# Substitutions in an antibody against UPF0147 protein EU530_00830

How does an antibody grip a surface that water already serves well? The site on the target, UPF0147 protein EU530_00830, consists of helices and a short loop rich in charged and polar side chains. Covering such groups strips away their water, and a binder must repay that cost through packing and hydrogen bonds. All structures and changes in binding described here are computed, not measured.

Target sequence: MPRKTKKQISEEITETLEQANYLLDQISGDNSVPRNIRRVTGEATEAINNDEESPAVNASNAISLLDDLSQDPNCPLHTRTRIYQILSLLEQIKD

Starting antibody Fv: VH: QVQLVQSGAEVKKPGASVKVSCKASGYTFTDYVIHWVRQAPGQGLEWMGYINLLISRAKYNEKFRGKATMTSDTSASTAYMELSSLRSDDTAVYYCARAGDGTYALQYWGQGTTVTVSS VL: DIVMTQSPSTLSASVGDRVTITCKASQDISKDLAWYQQKPGKAPKLLISDADKLESGVPSRFSGSGSGTEFTLTISSLQPDDFATYFCQQYFRPPPTFGQGTKLEIK

Computed backbone of the complex, before any changes:
Amino acid sequence: MPRKTKKQISEEITETLEQANYLLDQISGDNSVPRNIRRVTGEATEAINNDEESPAVNASNAISLLDDLSQDPNCPLHTRTRIYQILSLLEQIKD
Amino acid sequence: QVQLVQSGAEVKKPGASVKVSCKASGYTFTDYVIHWVRQAPGQGLEWMGYINLLISRAKYNEKFRGKATMTSDTSASTAYMELSSLRSDDTAVYYCARAGDGTYALQYWGQGTTVTVSS
Amino acid sequence: DIVMTQSPSTLSASVGDRVTITCKASQDISKDLAWYQQKPGKAPKLLISDADKLESGVPSRFSGSGSGTEFTLTISSLQPDDFATYFCQQYFRPPPTFGQGTKLEIK
Repeated sequence: MPRKTKKQISEEITETLEQANYLLDQISGDNSVPRNIRRVTGEATEAINNDEESPAVNASNAISLLDDLSQDPNCPLHTRTRIYQILSLLEQIKD
Repeated sequence: QVQLVQSGAEVKKPGASVKVSCKASGYTFTDYVIHWVRQAPGQGLEWMGYINLLISRAKYNEKFRGKATMTSDTSASTAYMELSSLRSDDTAVYYCARAGDGTYALQYWGQGTTVTVSS
Repeated sequence: DIVMTQSPSTLSASVGDRVTITCKASQDISKDLAWYQQKPGKAPKLLISDADKLESGVPSRFSGSGSGTEFTLTISSLQPDDFATYFCQQYFRPPPTFGQGTKLEIK
């Protein structure tokens, strides 16, 4: 397996965060999702876009919020599926 | 009934700017994302970006970064898109759109705003 | 960007025909695909979401199928109201992208 450069790792993190932002914004704009769940997804969005921390710290904070949501019995199935997709993306982010 | 009503057609000269409005009714404006999509004459559809009204943040297609600015006035239930430094290839119909409930596909569309840029 | 390629670009058919329009994605998009109908001078109308979910108020002669990279829109018995341009759209990765369109014309 060829070794990834620092530039390649940084570009992959940027692309991963871009997709995570997009999926989070999809949940935020879906009024079939309970308001409290949409608000926490907004908090997760703010966490991954925090300019004062590393991408790995940001991802860890967002994962914590989203893990709680994935266990919420009021979370609709289609939303839970999106949350698992976002968690999978964020878990790829290491510094 | 969800409605998105856009501002009227605009004719502009190159170098000018235009601000297109999209007034929402029939739902809670701040609970949704408003997308902007353009269609050049005789061409397909191109996603330009959206504004997430829950957190008041816009995201742009890279192609339109610096060209488009997406804002809102929540007291007026209205989203705006401003296009700067207009060129003739900015001539298009511009739509605002909103996803449906339980889907991420765009269920509700404005009627479109024709922007014509000519010398 | 994920490129969405529709085929055919133009399709001529008669009322009563069964028609199929294909949409191919340059990358796996799961089932995050919509189909839209657009008539001249009008905004697009959503027909199908999530590759195969028929939207409320859309006639049952419309159906969608597919997953991954290849998707189809089928009209089981073409009606006069169905002559329009059809677009697919992926919403799996930003930017969401549309196919170039398929113009369905009366024969």

Residues are numbered sequentially along each chain, without an antibody numbering scheme. Each design is compared with its parent, the best design up to that point.

## Light-chain Tyr91Val

Light-chain Tyr91 hydrogen-bonds through its backbone to target Tyr22 and Gln26. What happens when valine takes its place?

The substitution is predicted to be harmful, and the parent stays. Valine cannot be placed reliably, but the aromatic ring may help hold the backbone in its bonding position.

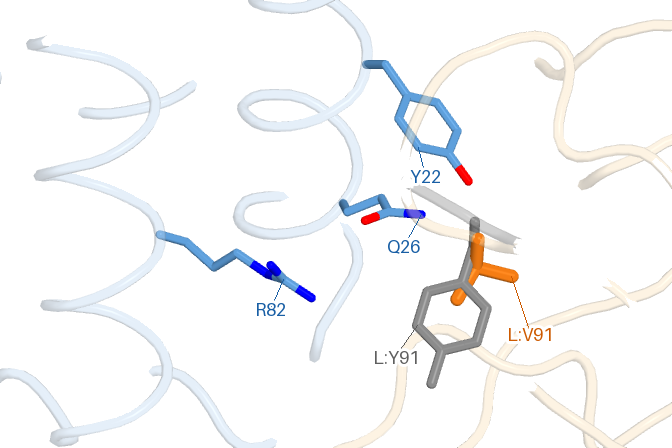
Light-chain Tyr91Val, with the old side chain in gray, the new one in orange, and target Tyr22, Gln26 and Arg82 in blue. These views use one predicted model apiece and draw its polar contacts as dashes; the description keeps to bonds found in a majority of the models.

## Heavy-chain Leu54Glu

Heavy-chain Leu54 rests against target Ser28 and Arg38. How does a negatively charged glutamate fare here?

This design scores far below the parent and is dropped. Its pose is uncertain. Plausibly, any attraction to the arginine fails to repay the loss of leucine's packing and the dehydration of a carboxylate.

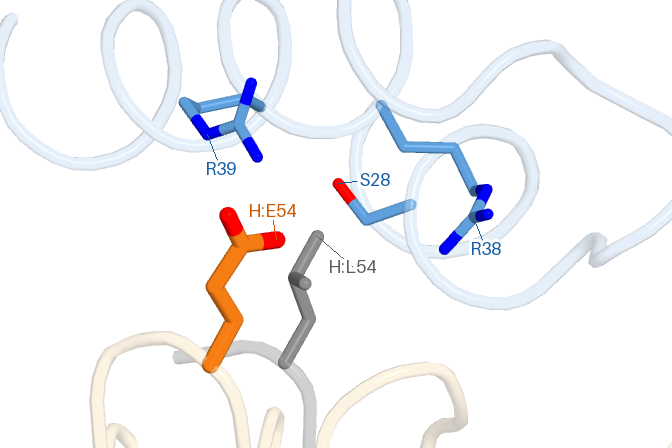
Heavy-chain Leu54Glu beside target Ser28, Arg38 and Arg39.

## Heavy-chain Asp101Leu

Heavy-chain Asp101, in CDR-H3, lies near another negative charge, target Asp30. What follows from replacing it with nonpolar leucine?

The calculation strongly disfavors the change, so aspartate stays. No dependable pose shows why, but any relief from repulsion appears to be outweighed, perhaps by the cost of nonpolar bulk beside a polar loop.

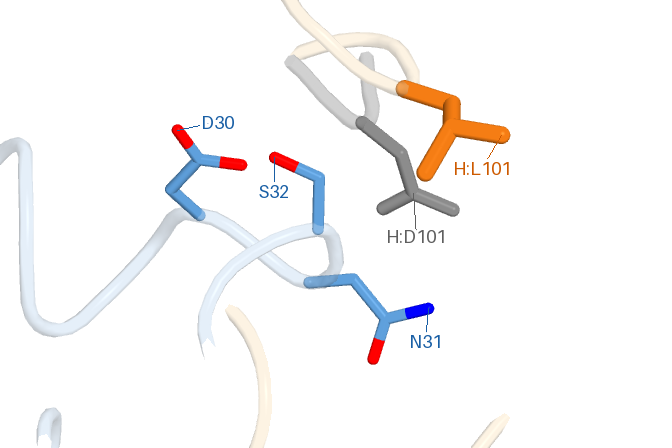
Heavy-chain Asp101Leu beside target Asp30, Asn31 and Ser32.

## Heavy-chain Asp101Val

Valine also removes the charge of heavy-chain Asp101 near target Asp30, but it is shorter than leucine and branches closer to the backbone. Does that shape matter?

Valine too is computed to be highly unfavorable and is discarded. Its contacts are unresolved, though the two results suggest that branched nonpolar side chains fit poorly here.

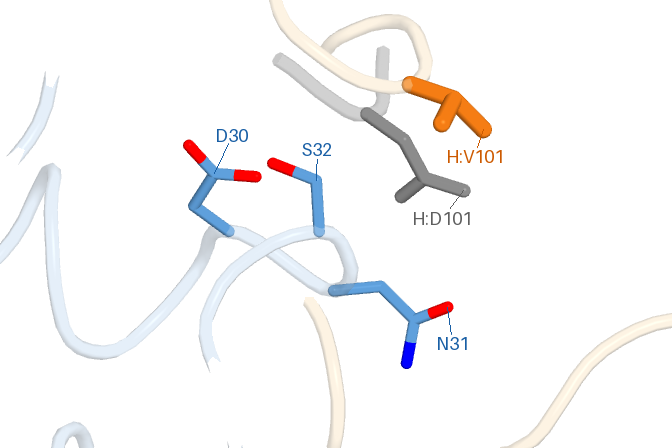
Heavy-chain Asp101Val with target Asp30, Asn31 and Ser32.

## Heavy-chain Val33Trp

Heavy-chain Val33, in CDR-H1, only grazes target Asp25 and Gly29. What does the much larger tryptophan do?

It is predicted to be very harmful, and valine is retained. With no trustworthy pose, crowding is only an inference: light contact need not mean there is room for an indole ring.

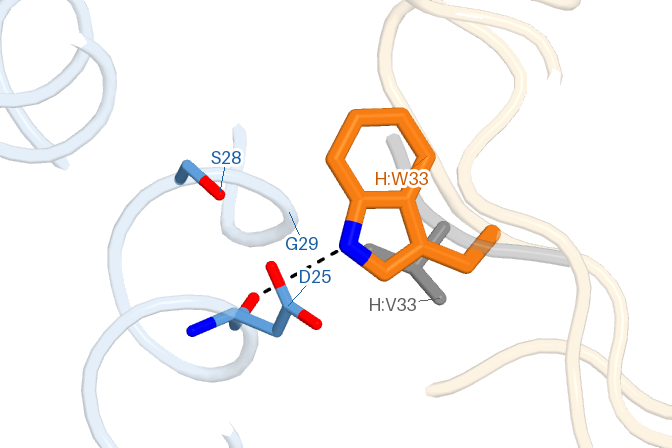
Heavy-chain Val33Trp near target Asp25, Ser28 and Gly29.

## Light-chain Pro96Leu

Light-chain Pro96, in CDR-L3, sits against target Tyr22. How does the longer, more flexible leucine compare?

The design scores above the parent and replaces it. Leucine still meets Tyr22, while contacts shift elsewhere. Heavy-chain Asp31 gains a hydrogen bond to target Asn31 but stops packing against Arg38, and heavy-chain Tyr104 gains one to target Asp30. Hydrogen bonds from heavy-chain Tyr32 to Asn31 and from the heavy-chain Gly102 backbone to Asp30 disappear. Removing proline's constraint may let the interface settle differently.

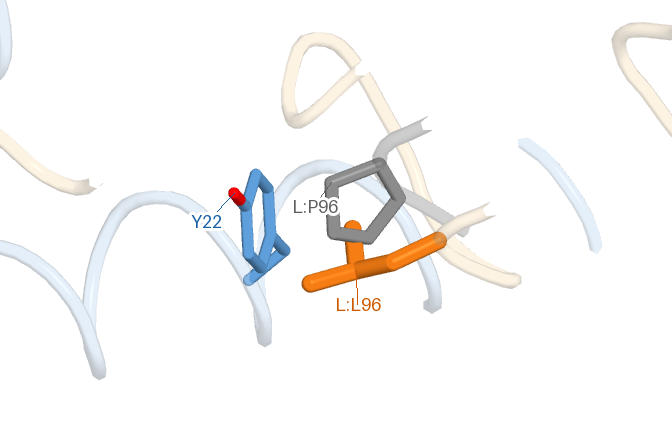
Light-chain Pro96Leu with target Tyr22.

## Heavy-chain Tyr104Phe

Heavy-chain Tyr104 now lies against target Gln26 and hydrogen-bonds to Asp30. What is the effect of phenylalanine, which lacks the hydroxyl?

The substitution is predicted to be helpful and is carried forward. The ring stays on Gln26, and the heavy-chain Gly102 backbone regains its bond to Asp30. Heavy-chain Asn52 adds a hydrogen bond to target Ser28, while heavy-chain Asp31 exchanges its bond to target Asn31 for a salt bridge with Arg35. The hydroxyl may not repay its dehydration when the backbone can satisfy Asp30 instead.

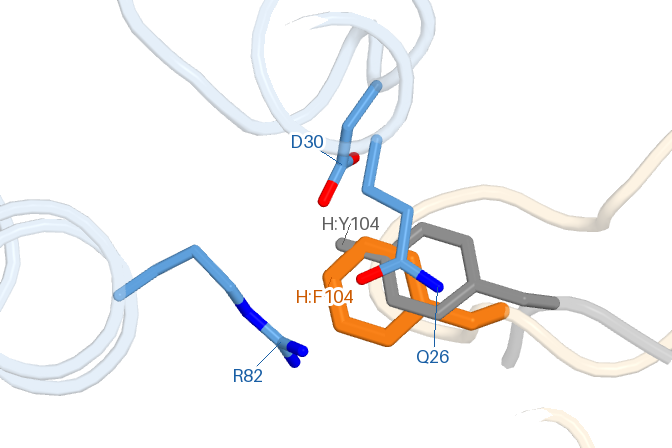
Heavy-chain Tyr104Phe among target Gln26, Asp30 and Arg82.

## Heavy-chain Tyr32Asp

In the model of this parent, heavy-chain Tyr32 both touches and hydrogen-bonds to target Asn31. What comes of trading its ring for a short, acidic side chain?

The calculation favors this design, which becomes the parent. Asp32 itself merely brushes target Gly29, but hydrogen bonds appear elsewhere: heavy-chain His35 to target Gln26, heavy-chain Arg98 to the backbone of target Gly29, and the heavy-chain Gly102 backbone to target Ser32. The benefit is probably indirect, with the smaller residue letting its neighbors approach the target.

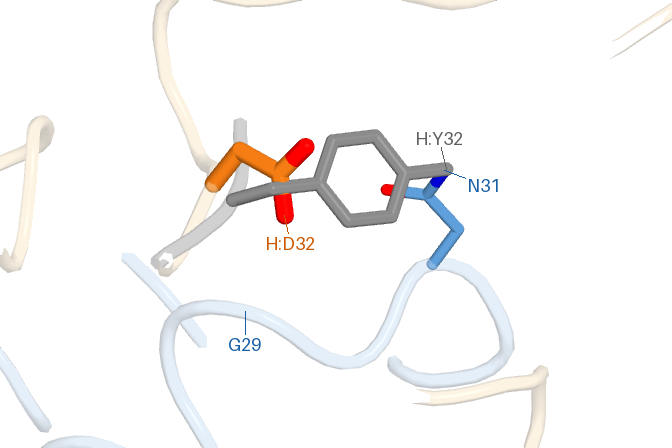
Heavy-chain Tyr32Asp near target Gly29 and Asn31.

## Heavy-chain Asp31Arg

Heavy-chain Asp31 packs against target Arg38 and forms a salt bridge with it. What does reversing the charge do?

The reversal is predicted to be harmless but no improvement, so the parent stands. Arginine skims target Gly29, Asp30 and Asn31, and heavy-chain Arg98 loses its bond to Gly29. The salt bridge may be worth little overall, as is common where water competes for the charges.

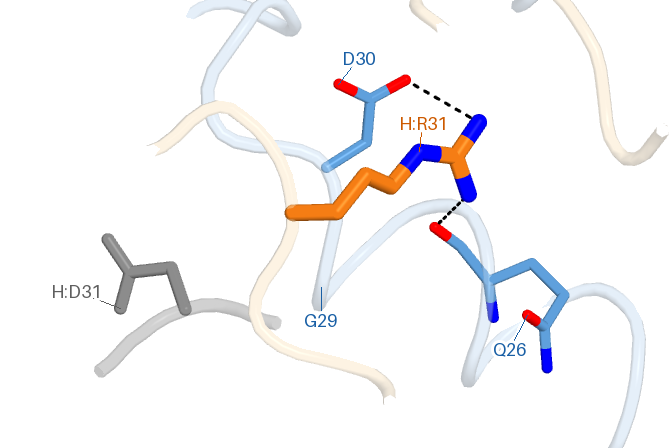
Heavy-chain Asp31Arg, with the old binder overlaid on the new pose, near target Gln26, Gly29 and Asp30.

## Light-chain Leu96Asn

Light-chain Leu96 contacts target Tyr22. How does asparagine, similar in size but polar, perform?

It scores about level with the parent, and leucine stays. Asparagine keeps the packing and adds a hydrogen bond to Tyr22, which may just offset dehydrating its amide. The earlier gain thus seems to owe more to size or backbone freedom than to hydrophobicity.

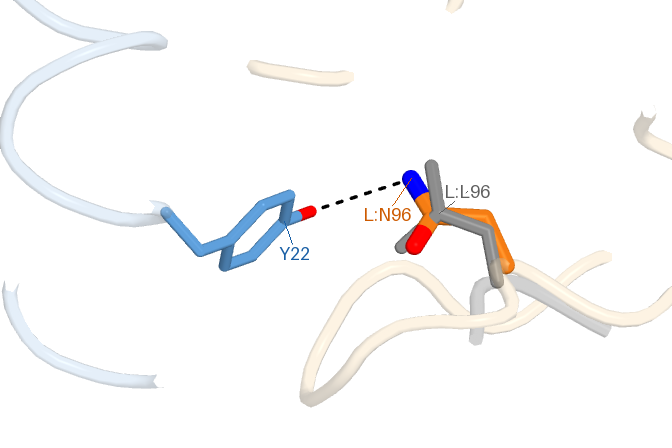
Light-chain Leu96Asn with target Tyr22.

## Heavy-chain Lys59Leu

Heavy-chain Lys59, in CDR-H2, has no consistent partner on the target in this parent. Does leucine make a difference?

The substitution is computed to be neutral and is not kept. Leucine reaches target Tyr22, heavy-chain Arg57 hydrogen-bonds to target Asn49, and light-chain Pro94 meets target Glu18. However, heavy-chain His35 loses its bond to target Gln26, so the changes may cancel.

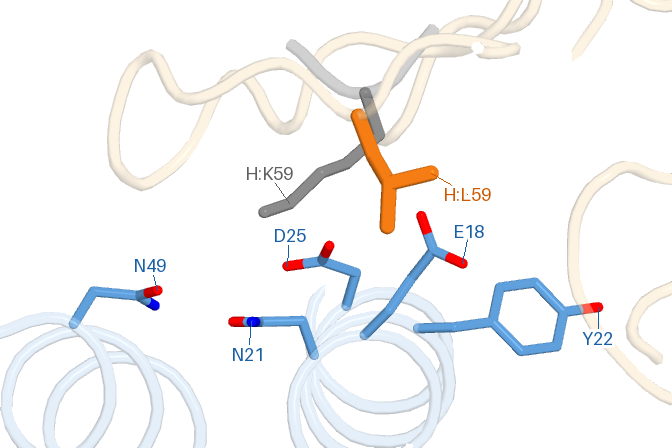
Heavy-chain Lys59Leu with target Glu18, Asn21, Tyr22, Asp25 and Asn49.

## Light-chain Phe92Leu

Light-chain Phe92 makes a backbone hydrogen bond to target Gln19. What happens when leucine replaces the ring?

The calculation has no real preference, leaving the parent in place. The bond persists, which suggests that this position contributes mainly through its main chain.

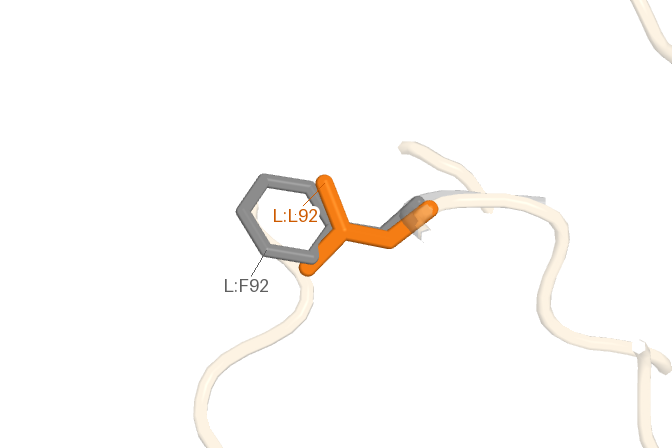
Light-chain Phe92Leu, with no target residue near enough to draw.

## Heavy-chain Gly102Asn

The backbone of heavy-chain Gly102 hydrogen-bonds to target Asp30 and Ser32. What does adding an amide side chain bring?

The design scores about the same and is set aside. Asparagine preserves the backbone bonds, adds its own to Ser32, and leans on target His78. These contacts may only repay the cost of ordering and dehydrating the side chain.

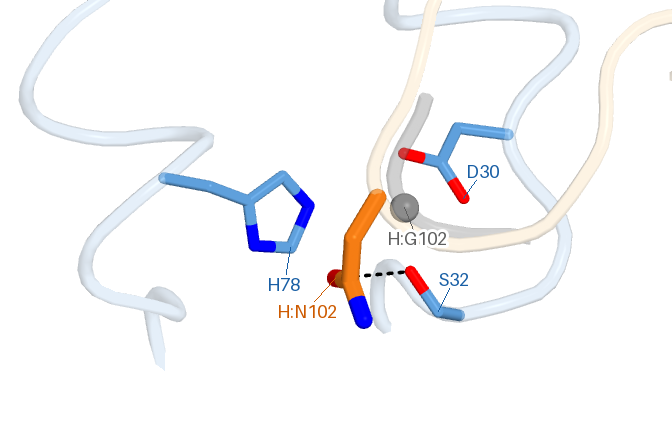
Heavy-chain Gly102Asn beside target Asp30, Ser32 and His78.

## Heavy-chain Asp101Ala

Heavy-chain Asp101 remains near target Asp30 and now also rests on Asn31. How does the small, uncharged alanine fare?

It is predicted to be harmless, without benefit, and aspartate remains. Alanine makes only faint contact with target Asp30 and Ser32, so lost packing may balance reduced repulsion. The charge appears dispensable, pointing to bulk or branching as the trouble with leucine and valine, although those were tried in a different parent.

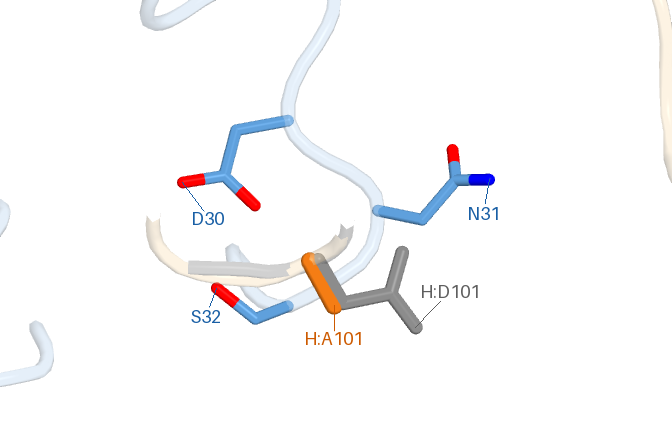
Heavy-chain Asp101Ala near target Asp30, Asn31 and Ser32.

## Heavy-chain Thr28Pro

Heavy-chain Thr28, in CDR-H1, scarcely reaches target Arg35. What is the effect of a rigid proline?

Predicted binding is essentially unchanged, and the parent is retained. Proline has only a glancing contact with target Asn31, so the position is probably too peripheral for this exchange to matter.

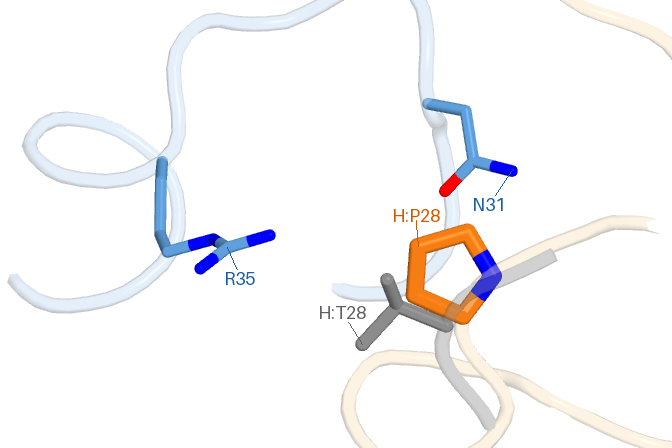
Heavy-chain Thr28Pro with target Asn31 and Arg35.

## Light-chain Pro96Leu with heavy-chain Tyr104Phe and Tyr32Asp

The best design carries these three substitutions. It scores far above the starting antibody, and its interface is predicted with confidence.

Final sequence: VH: QVQLVQSGAEVKKPGASVKVSCKASGYTFTDDVIHWVRQAPGQGLEWMGYINLLISRAKYNEKFRGKATMTSDTSASTAYMELSSLRSDDTAVYYCARAGDGTFALQYWGQGTTVTVSS VL: DIVMTQSPSTLSASVGDRVTITCKASQDISKDLAWYQQKPGKAPKLLISDADKLESGVPSRFSGSGSGTEFTLTISSLQPDDFATYFCQQYFRPPLTFGQGTKLEIK

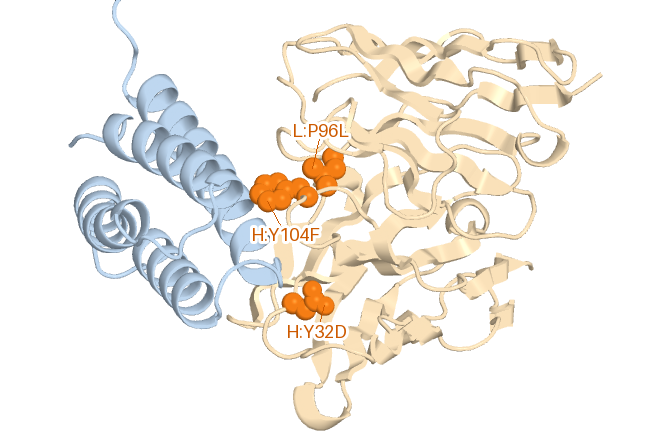
The final complex, with the target in pale blue, the binder in pale orange, and side chains that differ from the start as orange spheres.

## What does this target want from a binder?

The predictions favor packing around target Tyr22, supplied by heavy-chain Tyr50 and light-chain Pro94 and Leu96, with asparagine equally acceptable at 96. At heavy-chain 104 they prefer a ring without a hydroxyl, which lies against target Gln26 and Arg82. Heavy-chain Ile55 adds nonpolar contact with target Gly42, Thr45 and Glu46.

Polar groups carry much of the remaining modelled interface. Heavy-chain Tyr50 and Asn52 bond to target Asp25, and light-chain Asp32 pairs with target Arg82. Backbone bonds come from light-chain 91 and 92 and heavy-chain 102. The short aspartate is favored over tyrosine at heavy-chain 32, apparently helping heavy-chain His35 and Arg98 reach the target.

The calculations argue against valine at light-chain 91 and, in the heavy chain, glutamate at 54, tryptophan at 33, and leucine or valine at 101. Overall, they appear to reward side chains that let the whole hydrogen-bond network settle, more than an extra local contact or a simple matching of charges.